# Tuning a nanobody against a Campylobacter lipid kinase

The starting design is a nanobody modelled against a sequence from the phosphatidylinositol-4-phosphate 5-kinase of an unclassified Campylobacter, possibly a single domain. Every structure and binding effect here is computed, with nothing measured.

Target: MIPYNEDYQIYGIKREFYPNGSLKSELSYKTGRPDGISREFYENGHVYEESRYKNGLETEKFVTFYPVDSIQIEGEKLNGNFVGSFKEYYENKQLENEANFNKNGKKRR

Starting nanobody: QVQLVESGGGLVQAGGSLKVSCAASGRPSNIPSGAWFRQAPGKEREFVSGISFSGSTKYADSVKGRFTISRDNTKNTVSLQMDSLKPEDTAVYYCAASITRRSLSENEDYYLYWGQGTQVTVSS

Structure prediction before any mutation:
């Protein structure tokens, strides 16, 4: 039995699945390119990462989560590169690390 | 957060093959996206190859057709099989990881976690 192709069944959303059948990722498409919300999942069904695409490139805010749904990292991208503020947290929600990136994706000191 | 440890470097004759591997620890999840960079003496560090969480790959033009990147999510490793090695491939090879699963970049600042590097030397 072969799983059917999910690329064209959910109004421009491409879905991928783990070997055990749980949802692995969702990627919105417009005009054949990634555009809109993208989500990646842990095998337990919780969200690992939420991000946004425009014209095939990651842009705007993204966030990653620990498996228990607390925020791990939040930041921003422009044309696929990190930009601006980047914050990393412990599971207890206290700030662990912080960085800043210029518009060329270079880390500032 | 993530510790990366490279292994498999060494000395090899031109035309030979070598495999370098990168193991990750310190997080419950696998390497989100992984990459190999290399730095030859007197040169800037350069992108070699990358692999996304789902297995999409990217290669520098100088290694296409000779190097193969792969990952094993059960072992939480990313590996680089290097065939048809040339003296120009001599460098310290660094494993790198980003926190995002889907995108790959040749920009080294995209990768937030780095290993210590492993030396690959190709003799003529």
């Amino acid at each position: 039995m072969i799983p059917y192709n999910e690329d064209y069944q959910i109004y421009g959303i491409k879905r991928e699945f783990y070997p055990n059948g749980s949802l692995k990722s969702e990627l919105s498409y417009k005009t054949g390119r990634p555009d809109g919300i993208s989500r990646e999942f842990y095998e337990n069904g919780h969200v690992y990462e939420e991000s946004r695409y425009k014209n095939g490139l990651e842009t705007e805010k993204f966030v990653t989560f620990y498996p228990v749904d607390s925020i791990q990292i939040e930041g921003e991208k422009l044309n696929g590169n990190f930009v601006g503020s980047f914050k990393e947290y412990y599971e207890n929600k206290q700030l662990e690390n912080e960085a800043n990136f210029n518009k060329n994706g270079k880390k500032r000191r | 957060q993530v510790q990366l440890v490279e292994s498999g470097g060494g000395l090899v004759q031109a035309g030979g093959s070598l495999k370098v591997s990168c193991a990750a620890s310190g997080r419950p999840s696998n390497i989100p996206s992984g990459a190999w960079f290399r730095q030859a003496p007197g040169k800037e560090r350069e992108f070699v190859s990358g692999i996304s969480f789902s297995g999409s790959t990217k290669y520098a033009d100088s290694v296409k057709g000779r190097f193969t990147i792969s990952r094993d999510n059960t072992k939480n490793t990313v590996s680089l099989q290097m065939d048809s090695l040339k003296p120009e491939d001599t460098a310290v090879y660094y494993c790198a990881a980003s926190i995002t699963r889907r995108s790959l970049s040749e920009n080294e600042d995209y990768y937030l976690y780095w290993g210590q590097g492993t030396q690959v030397t190709v003799s003529s």

Numbering runs sequentially along each chain, without an antibody scheme. The nanobody lays CDR3 across the target's strands and neighbouring loops, with Arg101 and Arg102 beside target Glu40, and Tyr110 and Leu112 against target Phe82 and Phe86. From CDR1 and CDR2, Pro32 meets target Tyr48 and Phe53 meets target Lys24. Each candidate carries substitutions in the nanobody and is compared with the reference, the best design so far.

1. Ser29Lys replaces a CDR1 serine that grazes target Tyr42 and Tyr48. Introduced into the reference, it produces no net change in predicted binding. The lysine finds no lasting partner, and the starting design remains the reference.

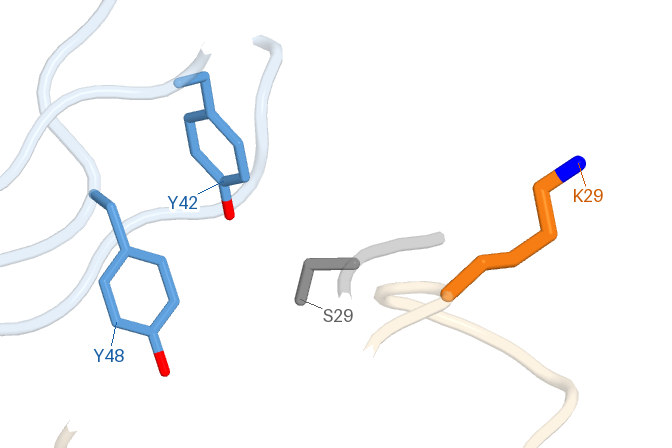
Ser29Lys near target Tyr42 and Tyr48, with the old side chain gray, the new one orange and target residues blue. Throughout, dashed lines are the polar contacts of just the one model drawn; the text goes by what most predictions agree on, which may be fewer bonds.

2. Tyr110Gln removes a CDR3 ring resting on target Phe82. The complex is predicted to bind more tightly, and this candidate becomes the reference. Glutamine keeps that contact, adds target Asn81 and hydrogen-bonds to the backbone of target Phe82 and Gly105. Its flexible amide probably suits these exposed loop backbones better than a rigid ring.

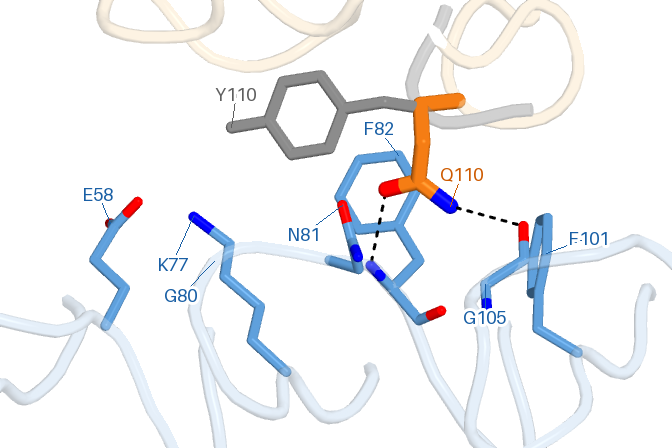
Tyr110Gln with target Asn81, Phe82 and Gly105.

3. Ile31Arg changes a CDR1 residue with no stable target contact. Predicted binding drops sharply. Arginine forms a salt bridge with target Glu40 and leans on target Tyr48, but the nanobody shifts, parting Pro32 and Ile99 from target Tyr48 and Phe53 from target Lys24. The new bridge seems to cost more than it returns.

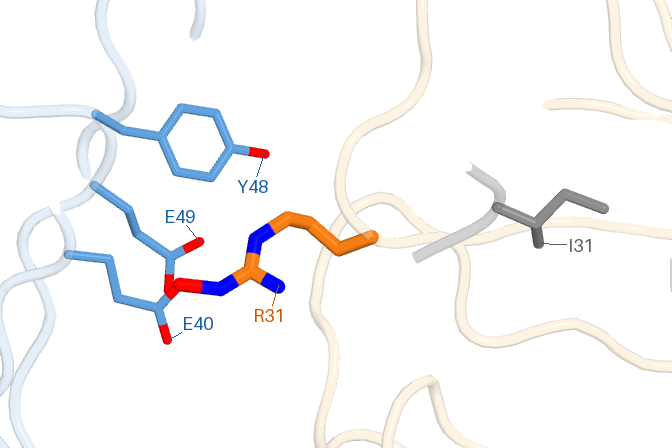
Ile31Arg near target Glu40 and Tyr48, with the old binder laid onto the new pose.

4. Arg101Trp + Gln110His alters two well-connected residues. Arg101 bonds to target Tyr18, Glu40 and the Phe41 backbone, while Gln110 holds the target's loop backbones. Modelled engagement likely fades severely, and no reliable bound arrangement emerges. Tryptophan cannot reproduce arginine's charged network, but the blame cannot be divided between the substitutions.

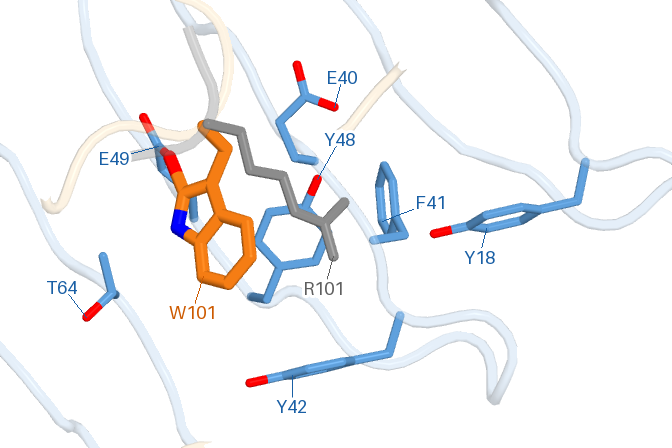
Arg101Trp with target Tyr18, Glu40, Phe41 and Tyr48.

5. Thr100Arg lengthens a residue lying against target Glu49 and Phe82. Predicted affinity is diminished versus the reference. Arginine makes salt bridges to target Glu49 and Glu58, yet also brings its positive charge close to target Lys77. That repulsion, along with Pro32 leaving target Tyr48, may outweigh the bridges.

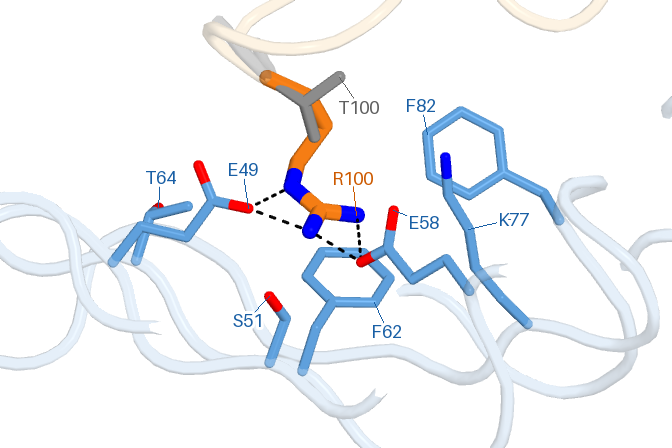
Thr100Arg among target Glu49, Glu58, Phe62 and Lys77.

6. Ser29Tyr puts a ring where the serine now has no regular partner. It produces no net change in computed binding. Tyrosine settles against target Tyr42 and Pro67, apparently too peripheral a contact to matter, and is not kept.

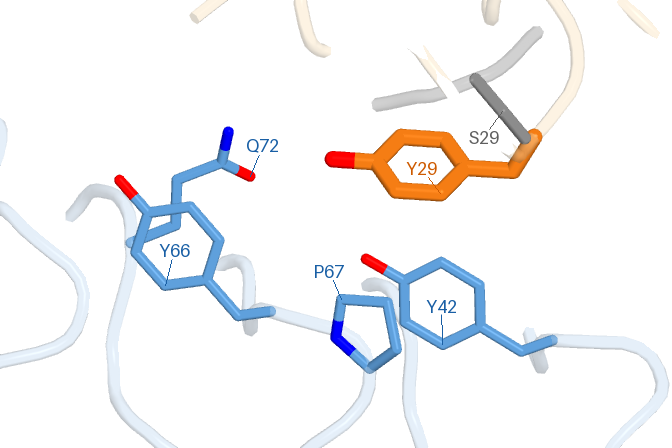
Ser29Tyr beside target Tyr42 and Pro67.

7. Ile99Pro changes a residue that touches target Ile73 and Phe82 and bonds through its backbone to target Tyr48. This complex is expected to bind more tightly and becomes the reference. Proline preserves those contacts and reaches target Phe86. Next door, Thr100 gains a hydrogen bond to target Lys77, and Arg101 a backbone bond to target Glu49. Proline's ring may hold CDR3 in a shape that fits.

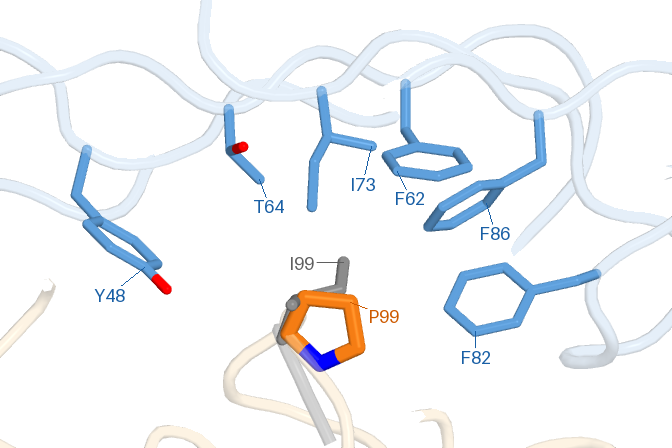
Ile99Pro with target Tyr48, Ile73, Phe82 and Phe86.

8. Leu112Phe enlarges a side chain nestled against target Phe82 and Phe86. Predicted binding drops. The ring retains both neighbours and adds target Phe101, so the contacts do not explain the loss. Leucine may simply fit this aromatic patch more comfortably.

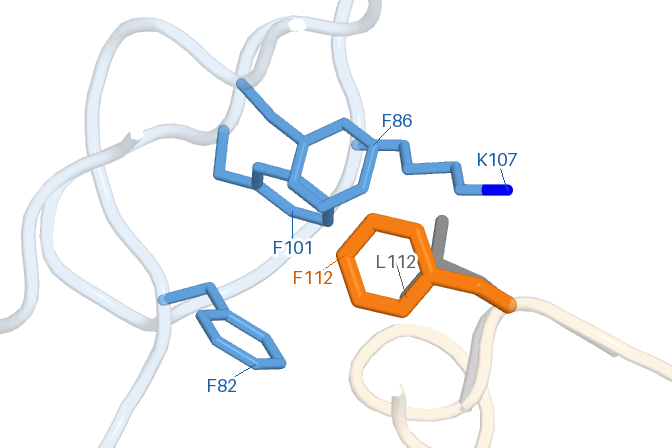
Leu112Phe against target Phe82, Phe86 and Phe101.

9. Ile31Arg is tried on the reference containing Pro99, where the isoleucine still lacks a partner. Modelled engagement likely fades, and by a wide margin. Arginine bonds to target Tyr18 and Glu40 but sits near the positive target Lys24, which loses its contact with Phe53. It plausibly crowds a site that Arg101 already serves.

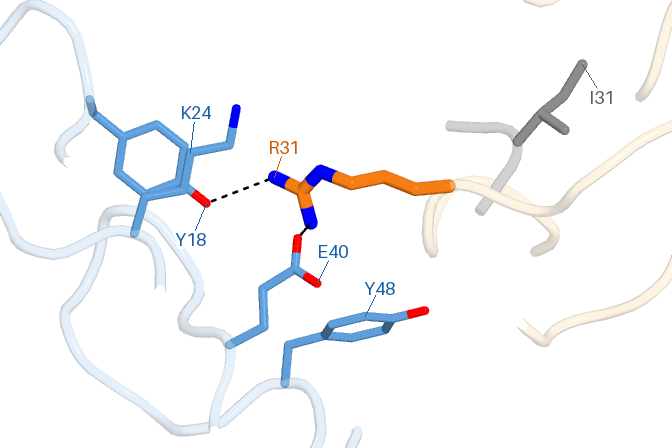
Ile31Arg with target Tyr18, Lys24 and Glu40.

10. Ser29Tyr is also tried on this reference, whose serine stays clear of the target. Predicted affinity is retained, and the reference stands. The ring now lies against target Tyr66 and Pro67, and this change of neighbours suggests it has no defined pocket.

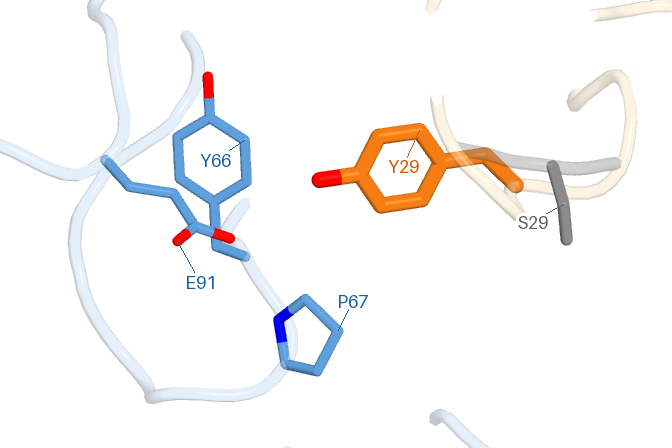
Ser29Tyr beside target Tyr66 and Pro67.

11. Arg102Tyr replaces a residue that pairs with target Glu40 and rests along target Leu27 and Tyr53. It produces a large loss in predicted binding. Tyrosine keeps the nonpolar contacts and adds target Pro34, but the salt bridge disappears and the nanobody moves, breaking Pro99's bond to target Tyr48. Arginine's charge probably helps set the orientation.

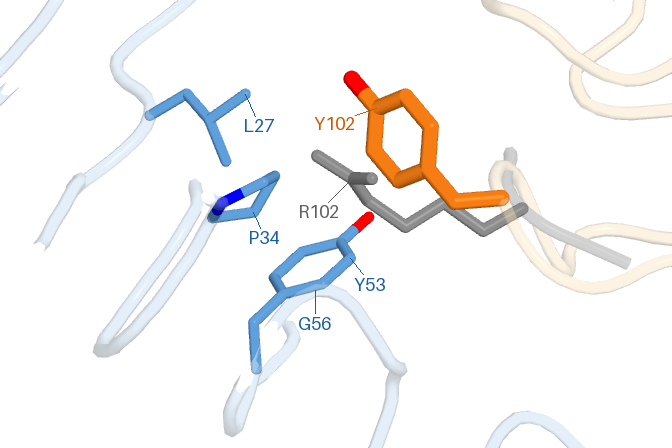
Arg102Tyr near target Leu27, Pro34 and Tyr53, with the old binder laid onto the new pose.

12. Ser29Tyr + Ile31Arg changes two CDR1 residues that lack firm target contacts. The complex is predicted to bind far less tightly. Tyr29 reaches target Tyr42 and Pro67, Arg31 only skims target Tyr48, and the displaced nanobody loses contacts from Phe53 and Pro99. The single substitutions point to arginine as the cause.

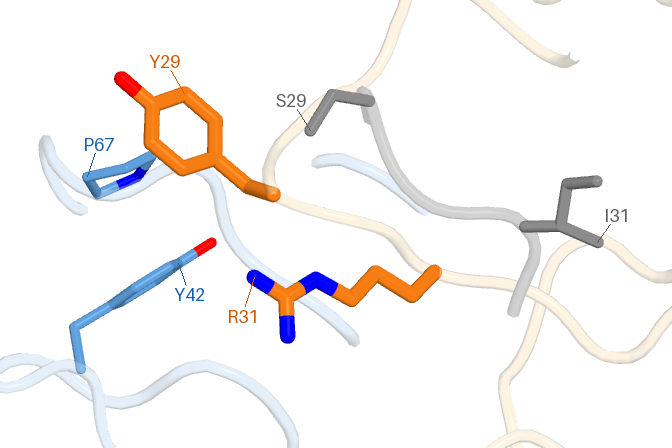
Ser29Tyr + Ile31Arg near target Tyr42 and Pro67, with the old binder laid onto the new pose.

13. Ile31Arg + Ser103Thr changes the unengaged isoleucine and a CDR3 serine that brushes target Lys77. Computed binding drops. Arg31 bonds to target Tyr18 and Glu40, the nanobody shifts, and Phe53 again leaves target Lys24. The loss is milder than with Ile31Arg alone, which Thr103's faint contact with target Phe82 does not explain.

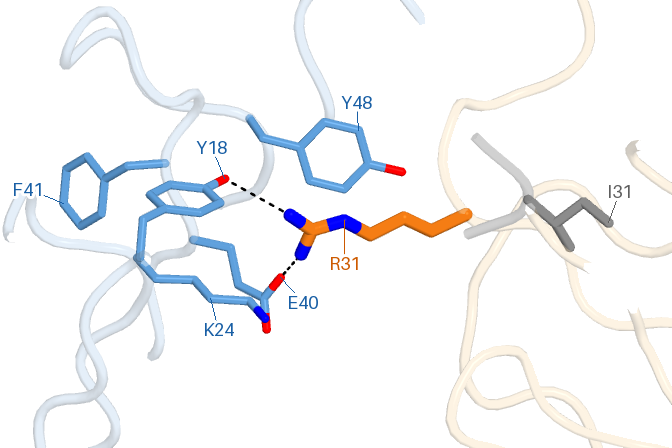
Ile31Arg with target Tyr18, Lys24, Glu40 and Tyr48.

14. Ser103Phe places a large ring at that same serine on the fringe of target Lys77. Predicted engagement likely fades. Phenylalanine only glances off target Lys77, Gly80 and Phe82, while the nanobody's Gln1 loses hold of target Glu96. The ring probably stays too exposed to repay its bulk.

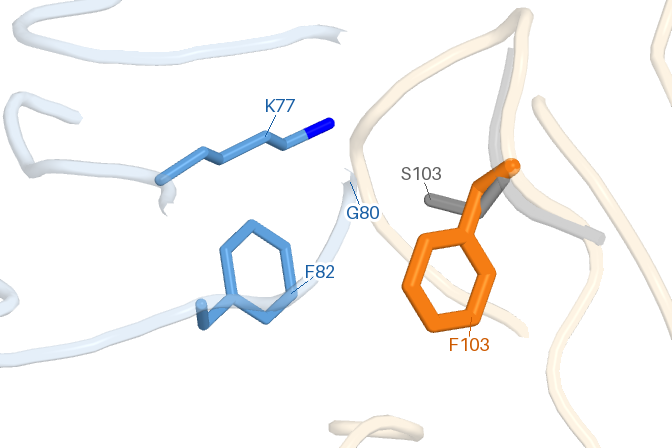
Ser103Phe near target Lys77, Gly80 and Phe82.

15. Arg27Thr + Tyr113Trp replaces an arginine paired with target Glu91 and a tyrosine hydrogen-bonded to target Glu88. Predicted affinity is improved, making this the reference. Thr27 has no consistent contact and Trp113 just grazes target Glu88, but Pro28 now meets target Tyr42 and Pro67, and Ser29 meets target Tyr42. A better-seated CDR1 may be the reason, though neither substitution is tested alone.

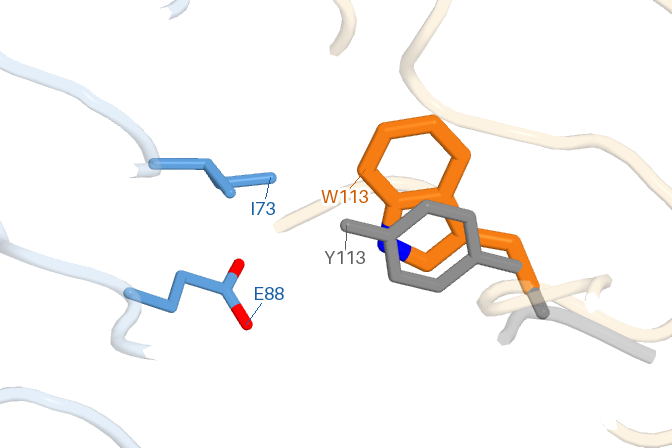
Tyr113Trp near target Ile73 and Glu88.

16. Arg101Gly + Asp109Gly strips away the arginine's network around target Glu40 and the aspartate's contacts with target Lys106 and Lys107. The pair produces a large loss in predicted binding. Gly101 retains only its backbone bond to target Glu49, Gly109 hardly reaches the target, and Phe53 leaves target Tyr18 and Lys24. Both missing side chains could contribute, as could a floppier loop.

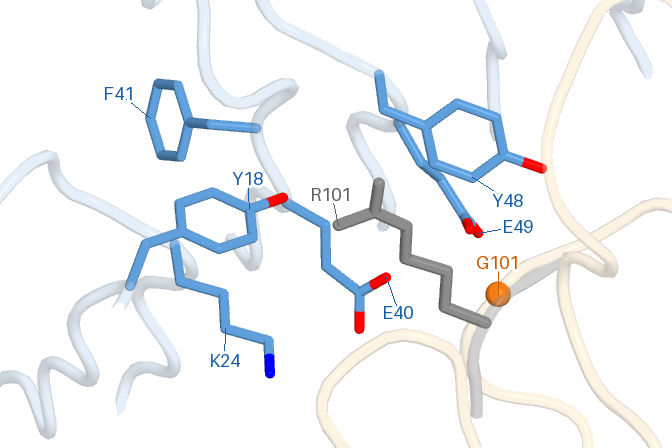
Arg101Gly with target Tyr18, Glu40, Phe41, Tyr48 and Glu49.

17. Pro99Asn exchanges the ring beside target Ile73 and Phe82 for a polar side chain. The complex is expected to bind less tightly. Asparagine keeps the backbone bond to target Tyr48 and touches target Thr64 and Ile73, but loses target Phe82. It probably suits this nonpolar patch less well and gives up proline's stiffness.

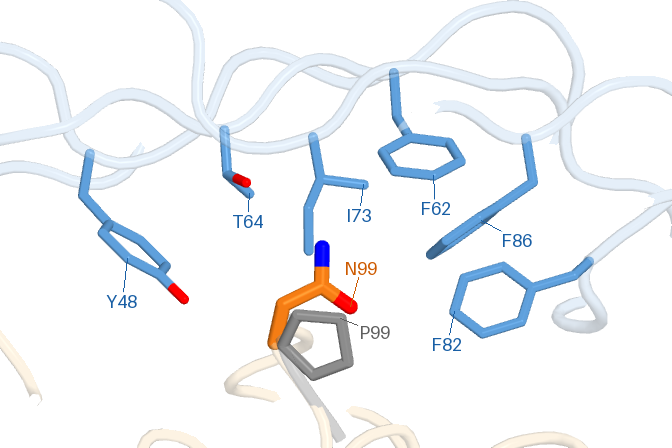
Pro99Asn with target Tyr48, Thr64, Ile73 and Phe82.

18. Ser98Leu + Thr100Phe changes a serine at the edge of target Phe82 and the threonine bonded to target Lys77. Modelled binding drops. Leu98 finds no partner, while Phe100 keeps threonine's neighbours and adds target Gly80 but cannot make the hydrogen bond. Arg101 also loses its backbone bond to target Glu49. Those lost bonds may explain the result, though the substitutions are not separated.

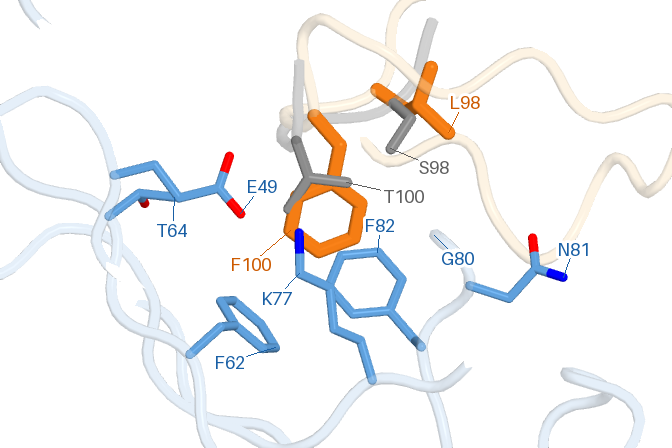
Ser98Leu + Thr100Phe near target Glu49, Phe62, Lys77 and Phe82.

The best design overall is candidate 15, carrying Arg27Thr + Ile99Pro + Tyr110Gln + Tyr113Trp. It is predicted to bind far better than the starting design, with a confidently modelled interface.

Final nanobody: QVQLVESGGGLVQAGGSLKVSCAASGTPSNIPSGAWFRQAPGKEREFVSGISFSGSTKYADSVKGRFTISRDNTKNTVSLQMDSLKPEDTAVYYCAASPTRRSLSENEDQYLWWGQGTQVTVSS

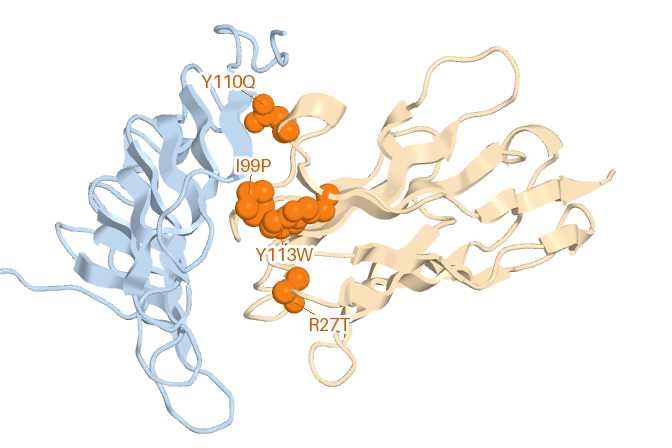
The final complex, with the target pale blue, the nanobody pale orange and side chains that differ from the start as orange spheres.

For this target, the predictions favor an interface carried by CDR3. They prefer proline at 99 against target Ile73 and Phe82, a small hydrogen-bonding threonine at 100 beside target Lys77, and arginines at 101 and 102 around target Glu40. Further along, glutamine at 110 bonds to the target's loop backbones, and leucine at 112 suits target Phe86. The nanobody's Pro28, Pro32 and Phe53 supply flanking contacts, and Asp109 meets target Lys106 and Lys107, though none is tested alone. Thr27 and Trp113 are supported only as a pair, while position 29 accepts lysine or tyrosine without benefit.

The predictions argue against arginine at 31 or 100, phenylalanine at 103 or 112, asparagine at 99, and giving up either central arginine. Added salt bridges and larger rings often fail to help here, so they are worth weighing against nearby charges and the contacts they displace.